User: The target is a NIPSNAP domain-containing protein, possibly just one domain of it, and the binder is a nanobody.

Target sequence: MSAPVSTRAVEFRSYRLRPGTREDFHQLITATVMPMLRGWPMDVVRHGPSPHDRTSYLLIRAYADLDARQREQDAFYGSDQWREGPRQAVLDLIEEYLSVVIEMDTAVVDALRQE

Starting nanobody: EVQLLESGGGEVQPGGSLRLSCAASGFTISDSWNSWYRQAPGKQREWVSTIFKSGYTTYAESVKGRFTISRDNAKNTLYLQMSSLRAEDTAVYYCARSAPGSSGGFSSGSADVWGQGTLVTVKP

Folding the sequences together gives this model.
């Protein structure tokens, strides 16, 4: 395989946060977790609160394929930097989450990015 | 002037309990994240617990189920109720005003105001 992949595995992760904690969660994600994810690196396409309620929060990440998603997530979330850092604070604010992965052209992924 | 002052440390037997207090002045504790940290001899300061602006609480795994952080907004005071104490809990305990934005979120580098510390000794 000599050409770059033109499609990405894109994970849409929806969090349902404990009532009243979304502002705290957003501050924790933006100030601490996002620099860690991007410095790893993971390709964080977009993140933020959902405007339709007060407890939903979205994280969109892109990976080369499903195998890359598995490897990158296992490495990051298994790391001492994550486990000894913000992990407990982040998990304590989450009631549940659901991930859906779809394949998208790289150009579509780029159109989803925040500026 | 922003200040934090810890009290309540002392010696205790294994399995015992202590309550630490942290009186804040110069700011309103409910307007910030407030945390407890501890430092054992020869070790780096480690995060113990945080109470968020919302009042939601979170804990390091090593103390979860044994320690409870709380605050009294009328007294502008942060508390750490410690129970089922073990020898490895021996440390100087610090209260801190936490500021997000540094590596690790709750690493010692994330706090911008520190108390002087209070010593907790759990006898062997």
């Amino acid at each position: 395989m000599s050409a770059p992949v033109s499609t990405r595995a894109v994970e849409f992760r929806s969090y349902r946060l404990r009532p009243g904690t979304r502002e705290d969660f957003h501050q924790l994600i933006t100030a601490t977790v996002m620099p860690m994810l991007r410095g790893w690196p993971m390709d964080v396409v977009r993140h933020g609160p959902s405007p339709h309620d007060r407890t939903s929060y979205l994280l969109i990440r892109a990976y080369a394929d499903l195998d890359a998603r598995q490897r990158e997530q296992d490495a990051f979330y298994g790391s001492d930097q994550w486990r000894e850092g913000p992990r407990q604070a982040v998990l304590d604010l989450i009631e549940e989450y659901l991930s859906v992965v779809i394949e998208m052209d790289t150009a579509v992924v780029d159109a989803l990015r925040q500026e | 002037e922003v200040q934090l002052l810890e009290s309540g440390g002392g010696e205790v037997q294994p399995g015992g309990s202590l309550r630490l207090s942290c009186a804040a002045s110069g700011f309103t504790i409910s307007d910030s994240w407030n945390s407890w940290y501890r430092q054992a001899p020869g070790k780096q300061r480690e995060w113990v617990s945080t109470i968020f602006k919302s009042g939601y609480t979170t804990y390091a795994e090593s103390v979860k189920g044994r320690f409870t952080i709380s605050r009294d907004n009328a007294k502008n005071t942060l508390y750490l109720q410690m129970s089922s104490l073990r020898a490895e809990d021996t440390a100087v305990y610090y209260c801190a005003r936490s500021a997000p934005g540094s590596s690790g979120g709750f690493s010692s580098g994330s706090a911008d105001v520190w108390g002087q510390g209070t010593l907790v000794t759990v006898k062997p």

What is the site like?

Reply: It is mostly helical. One stretch of the target runs from Arg18 to Met36 and another from Gly85 to Leu93, mixing hydrophobic residues such as Leu28 and Ala89 with acidic Asp24 and Asp92. Numbering is sequential along each chain and follows no antibody scheme. Every structure and outcome here reflects a computational prediction, not a lab measurement.

User: Each trial modifies the working design, the best so far. How does the nanobody mutation Lys53→Leu affect the bound state?

Reply: It is predicted to be destabilised. This CDR2 position trades a positive charge for a hydrophobic side chain. Neither the starting nanobody nor the variant docks reliably, so contacts cannot explain the loss.

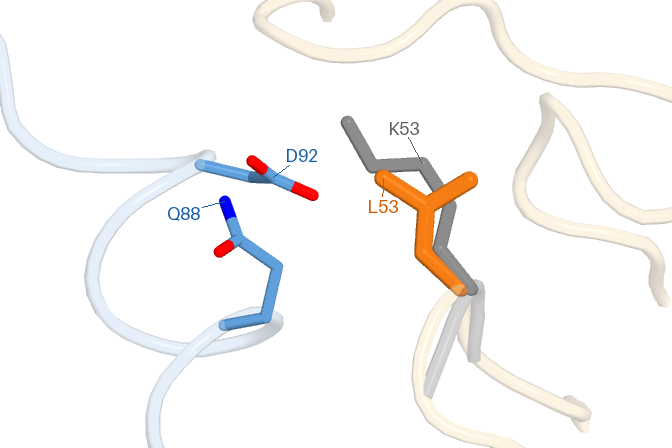
Lys53→Leu, with the old binder laid onto the new pose, shows the old side chain in gray, the new in orange, and target Gln88 and Asp92 in blue. In every panel, a dashed line is a polar contact in that particular model; the text goes by what most predictions agree on, which may be fewer bonds.

User: Is binding worse or better with Lys53→Thr?

Reply: Worse, in the prediction. A small polar residue also fails to improve on lysine, and the binder's placement remains uncertain.

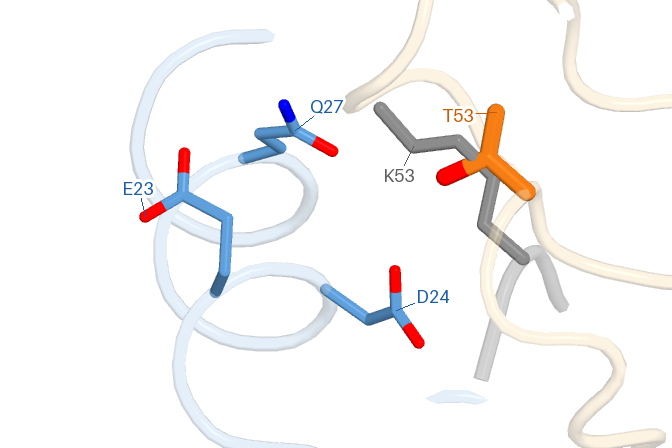
Lys53→Thr is shown with target Glu23, Asp24 and Gln27.

User: Does Gly101→Lys, in CDR3, impair binding?

Reply: Yes, predicted binding is impaired. A long, charged side chain replaces flexible glycine, but there is no dependable pose to show what it meets.

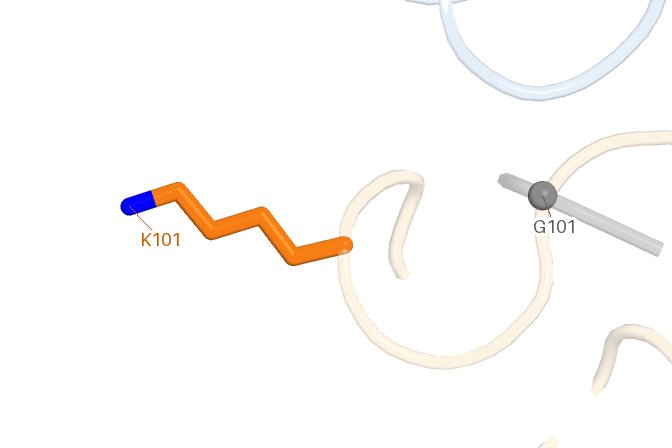
Gly101→Lys is shown with the old binder laid onto the new pose and no target residue near enough to draw.

User: Say whether Phe106→Val raises binding.

Reply: It doesn't; it lowers computed binding. CDR3 gives up an aromatic ring for a smaller branched group, and the docking stays unresolved.

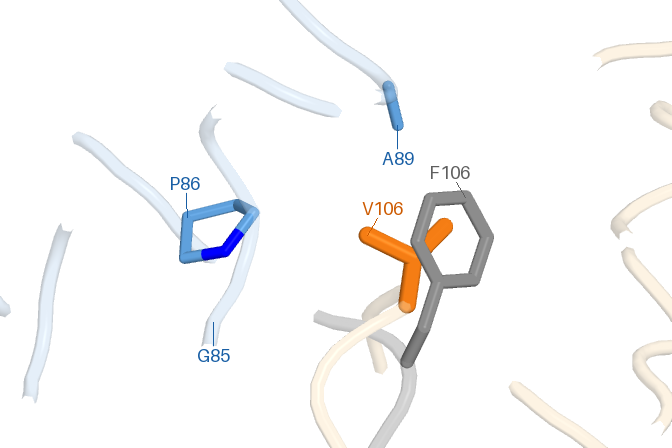
Phe106→Val is shown with target Gly85, Pro86 and Ala89.

User: Is binding increased, decreased or unchanged by Phe106→Ala?

Reply: Decreased, as modelled. Only a methyl group remains. The loss may reflect a need for the ring, though no trustworthy contacts confirm that here.

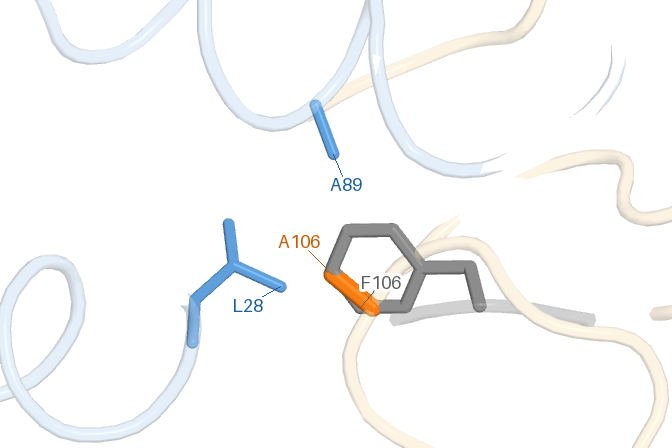
Phe106→Ala appears with target Leu28 and Ala89, the old binder overlaid on the new pose.

User: How would you characterise the impact of Phe52→Tyr with Tyr59→Trp?

Reply: The modelled bound state is destabilised. Both CDR2 positions stay aromatic, one gaining a hydroxyl and the other a larger ring system. The pose is uncertain, and their effects cannot be separated.

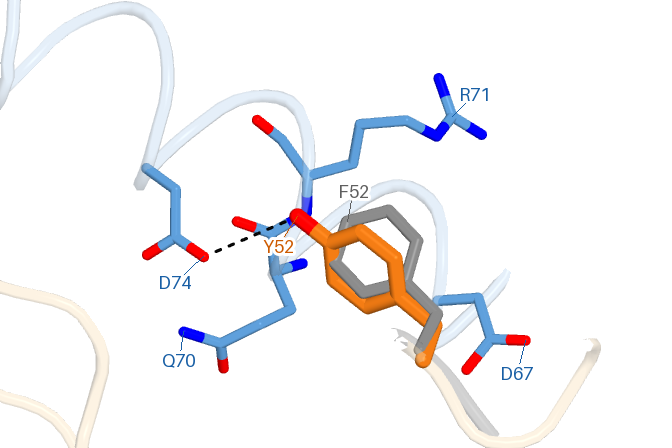
Phe52→Tyr appears with target Asp67, Gln70, Arg71 and Asp74, the old binder overlaid on the new pose.

User: Is binding worse or better with Gly101→Pro and Gly104→Ile together?

Reply: It is expected to be worse. Replacing both glycines restricts the CDR3 backbone and adds bulk, but without a settled pose the cause is unclear.

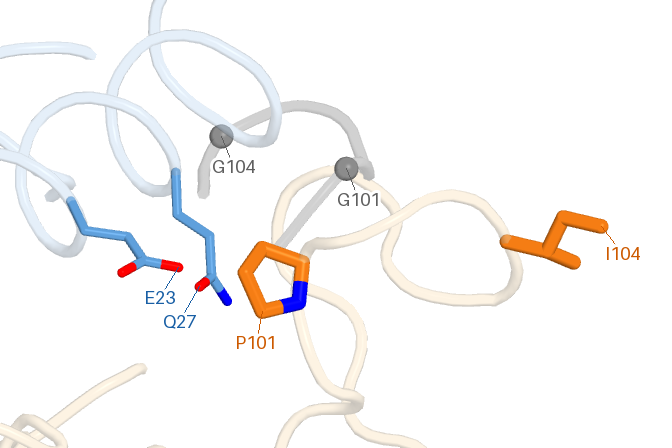
Gly101→Pro and Gly104→Ile appear with target Glu23 and Gln27, the old binder overlaid on the new pose.

User: Does Gly101→Val impair binding?

Reply: Yes, computed binding is impaired, again with no reliable placement. Charged and hydrophobic replacements both lose, which suggests that this position benefits from glycine's small size or flexibility.

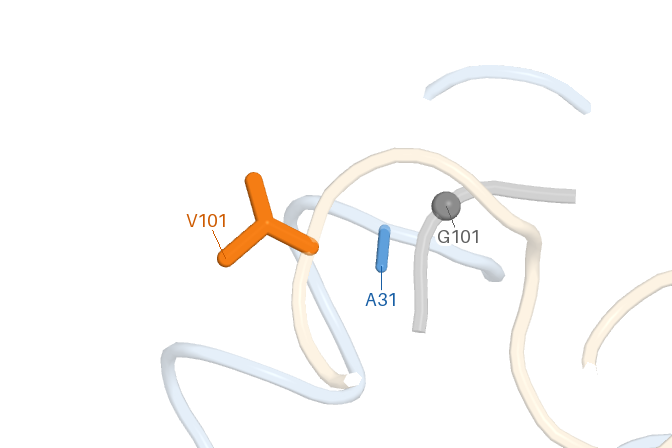
Gly101→Val appears with target Ala31, the old binder overlaid on the new pose.

User: Say whether Phe106→Thr raises binding.

Reply: It doesn't; predicted binding falls. Polar threonine, like valine and alanine, is much smaller than phenylalanine and leaves the docking unresolved. The starting nanobody is still the working design.

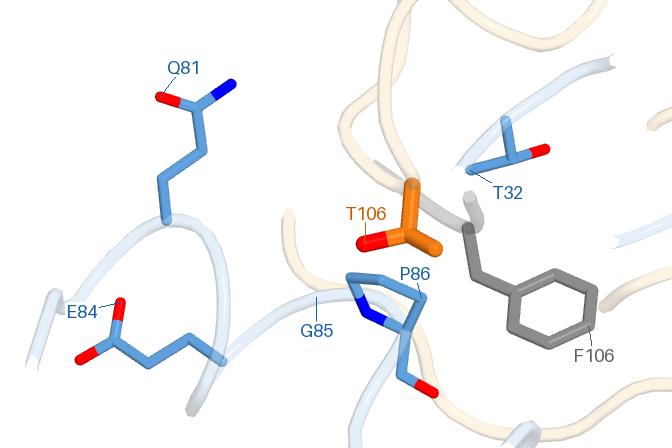
Phe106→Thr appears with target residues including Thr32, Gly85 and Pro86, the old binder overlaid on the new pose.

User: Classify the effect of Gly104→Ala on binding.

Reply: Increased, according to the prediction. The nanobody now takes a credible pose, in which Ala104 of CDR3 just brushes target Thr32. With so little direct contact, the methyl group may help mainly by narrowing the loop's range of shapes. Ala104 enters the working design.

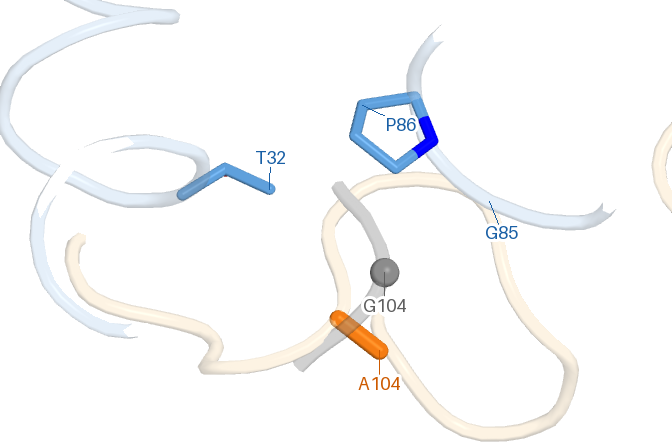
Gly104→Ala is shown with target Thr32, Gly85 and Pro86.

User: What does Tyr56→Ile, in CDR2, do to the bound state?

Reply: It is predicted to destabilise it. Tyr56 lies against target Arg18, Thr21, Asp92 and Leu93, and hydrogen-bonds to Arg18 and the backbone of Asp92. Isoleucine has neither the flat ring nor the hydroxyl, and the variant no longer docks convincingly. Lost contacts or an awkward branched shape could be responsible.

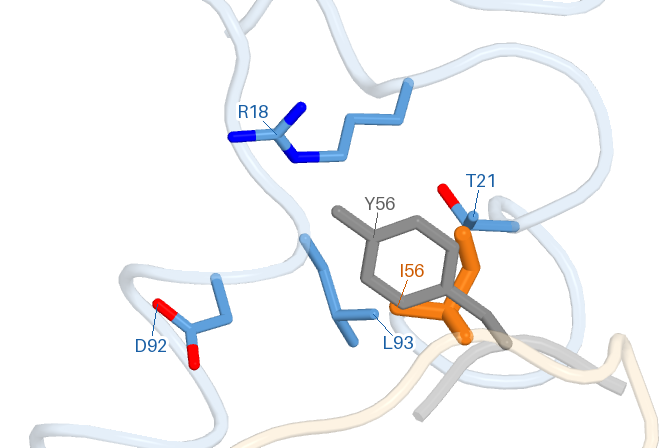
Tyr56→Ile is shown with target Arg18, Thr21, Asp92 and Leu93.

User: Is binding worse or better with Lys53→Val plus Tyr56→Ala?

Reply: Better, as computed. Lys53 only grazes target Glu23, Asp24 and Gln27, and valine keeps a light touch on Asp24. Ala56 gives up tyrosine's hydrogen bonds and just reaches target Thr21 and Leu93.

These sparser contacts don't explain the gain, and neither mutation can take the credit alone. They do show that tyrosine's bonds are dispensable in this combination, so losing them may not be the whole reason isoleucine fares poorly. Both mutations join Ala104 in the working design.

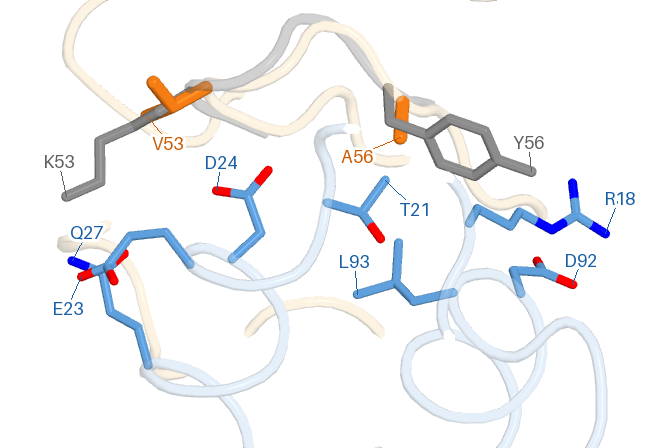
Tyr56→Ala and Lys53→Val are shown with target residues including Thr21, Asp24 and Leu93.

User: Does Trp33→Tyr, in CDR1, impair binding?

Reply: Yes, predicted binding is severely impaired. Trp33 rests against target Asp24 and Leu28 and hydrogen-bonds to Asp24, whereas the tyrosine variant has no dependable pose. The smaller ring probably cannot cover this helical surface as the broad indole does.

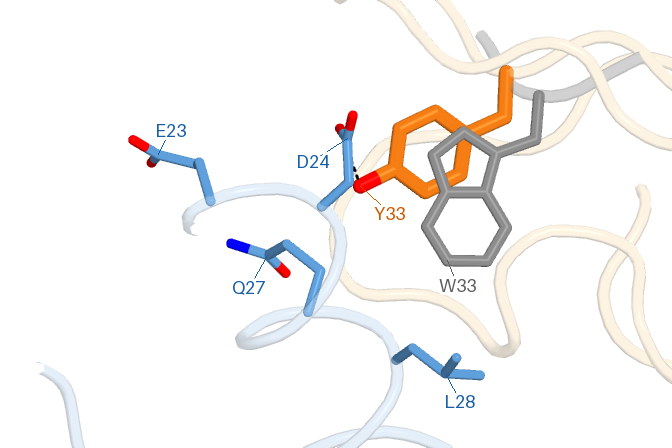
Trp33→Tyr is shown with target Glu23, Asp24, Gln27 and Leu28.

User: Say whether Ala56→His with Pro100→Leu raises binding.

Reply: It doesn't; it lowers modelled binding. His56 makes fuller contact than alanine, sitting against target Thr21, Asp92 and Leu93 and hydrogen-bonding to the Asp92 backbone. In CDR3, Leu100 skims target Gln27 just as proline does. The contacts offer no clear reason for the loss.

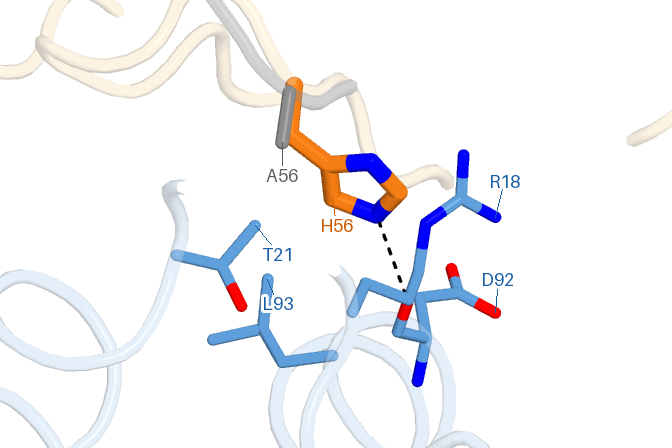
Ala56→His, from the paired mutation, is shown with target Arg18, Thr21, Asp92 and Leu93.

User: Classify the effect of Ala56→His alone.

Reply: Predicted binding is decreased. Histidine now presses against target Arg18 and Thr21, while the binder's Thr58 loses its hydrogen bond to the backbone of target Gln88. The ring may shift CDR2 enough to cost a neighbouring interaction. Ala56 stays.

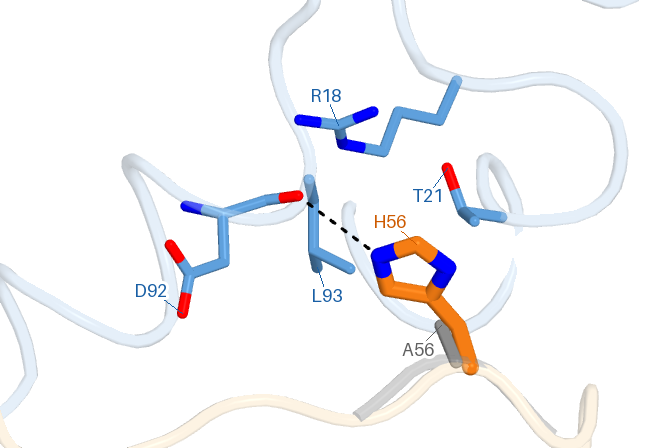
Ala56→His alone is shown with target Arg18, Thr21, Asp92 and Leu93.

User: How would you characterise the impact of Val53→Tyr on the bound state?

Reply: It is strongly destabilised in the prediction. Valine's faint contact with target Asp24 gives way to a hydrogen bond from the Tyr53 backbone to that residue, which does not account for the drop. The large ring may be hard to accommodate here.

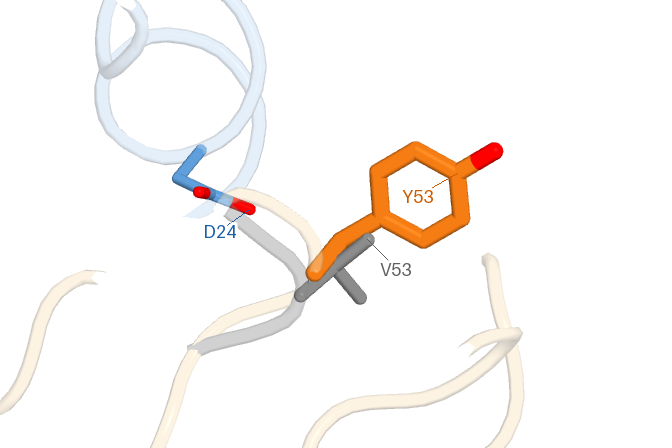
Val53→Tyr is shown with target Asp24.

User: Is binding worse or better with Ala56→His and Phe106→Leu?

Reply: Far worse, as modelled. His56 lies against target Thr21 and Leu93. Phe106 rests on target Gly85 and Pro86, but Leu106 meets target Leu28 and Ala89 instead. Histidine alone costs less, so leucine probably adds to the harm. Glycine's exposed backbone and proline's ring make a good seat for an aromatic face, which would also fit the earlier losses at position 106.

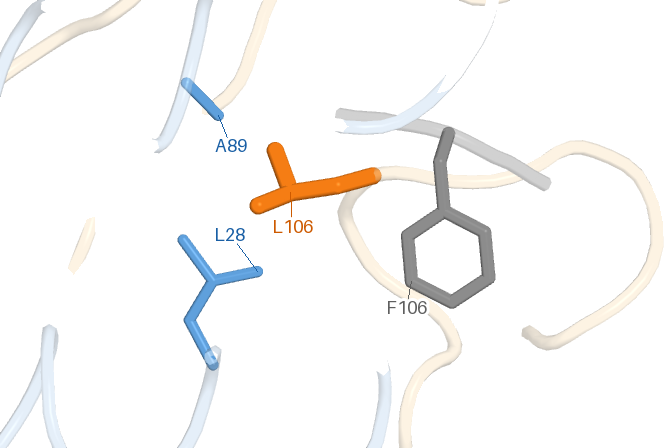
Phe106→Leu appears with target Leu28 and Ala89, the old binder overlaid on the new pose.

User: Does Ser103→Ile, in CDR3, impair binding?

Reply: No, it improves predicted binding. Serine lightly touches target Thr32, and isoleucine brushes Leu28 as well. Elsewhere, the backbone of the binder's Tyr59 gains a hydrogen bond to target Asp92, and its Ser107 settles against target Met36, although its Trp33 loses the hydrogen bond to target Asp24. The benefit may come from an adjustment across the interface more than from isoleucine's own contacts. Ile103 is carried forward.

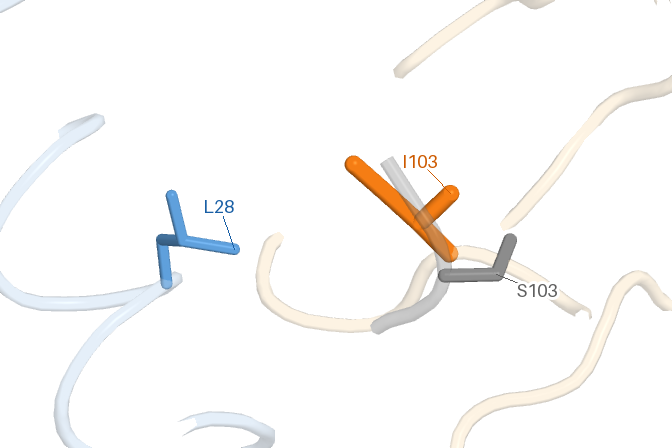
Ser103→Ile is shown with target Leu28.

User: Say whether Gly101→Asp with Phe106→Gly raises binding.

Reply: It doesn't; computed binding drops sharply. In the working design, the Gly101 backbone hydrogen-bonds to target Thr32, and Phe106 covers target Gly85 and Pro86. The variant adds a charge, removes the ring and cannot be placed reliably. Either mutation could contribute, since single replacements at both positions also lose.

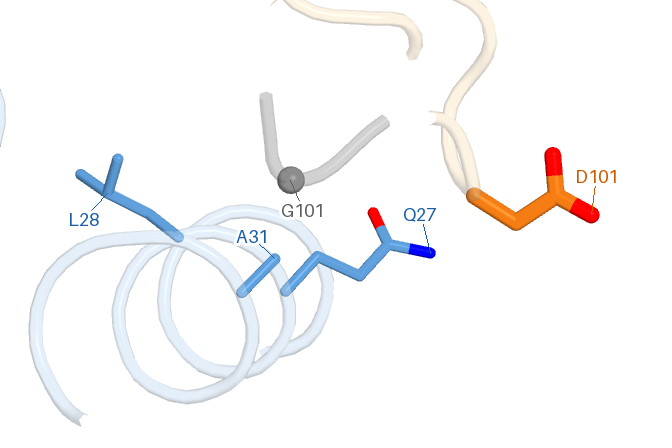
Gly101→Asp appears with target Gln27, Leu28 and Ala31, the variant overlaid on the earlier design's pose.

User: Which design is best overall?

Reply: The one carrying Lys53→Val, Tyr56→Ala, Ser103→Ile and Gly104→Ala. Its predicted binding is far better than that of the starting nanobody, with moderate confidence in the modelled interface.

Final sequence: EVQLLESGGGEVQPGGSLRLSCAASGFTISDSWNSWYRQAPGKQREWVSTIFVSGATTYAESVKGRFTISRDNAKNTLYLQMSSLRAEDTAVYYCARSAPGSIAGFSSGSADVWGQGTLVTVKP

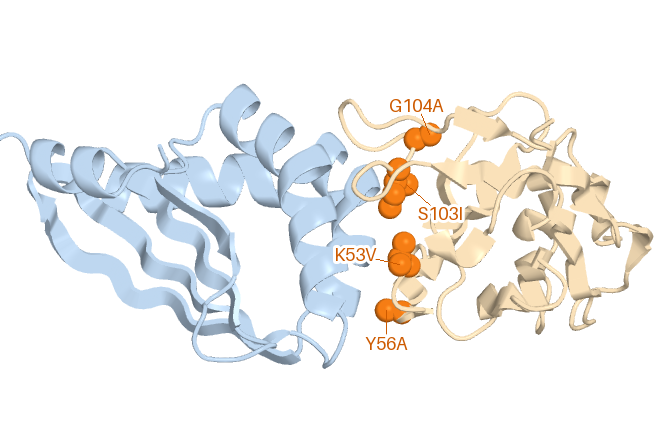
The whole final complex shows the target in pale blue, the binder in pale orange, and side chains that differ from the start as orange spheres.

User: What does this target want from a binder?

Reply: The predictions favor aromatic side chains against its helices. The binder's Trp33 covers target Asp24, Gln27 and Leu28, and its Phe106 covers target Gly85 and Pro86. Its Phe52 meets target Asp24 and Leu93, while framework Trp47 meets target Gln88 and Ala89.

Polar groups complement these, though their roles rest on the modelled structure alone. Target Asp92 takes hydrogen bonds from the binder's Thr58 and the Tyr59 backbone, plus a salt bridge from framework Lys64. Thr58 also bonds to the backbone of target Gln88 and Ala89, and the binder's Ser54 bonds to target Asp24.

In CDR3, the predictions favor glycine at 101, whose backbone bonds to target Thr32, with hydrophobic isoleucine at 103 and small alanine at 104. In CDR2, they favor Val53 and Ala56 as a pair. They disfavor shrinking Trp33 or Phe106, replacing Gly101, tyrosine at 53, and histidine or isoleucine at 56. Extra contacts alone are a poor guide, since histidine at 56 touches more of the target than alanine yet is predicted to bind less well.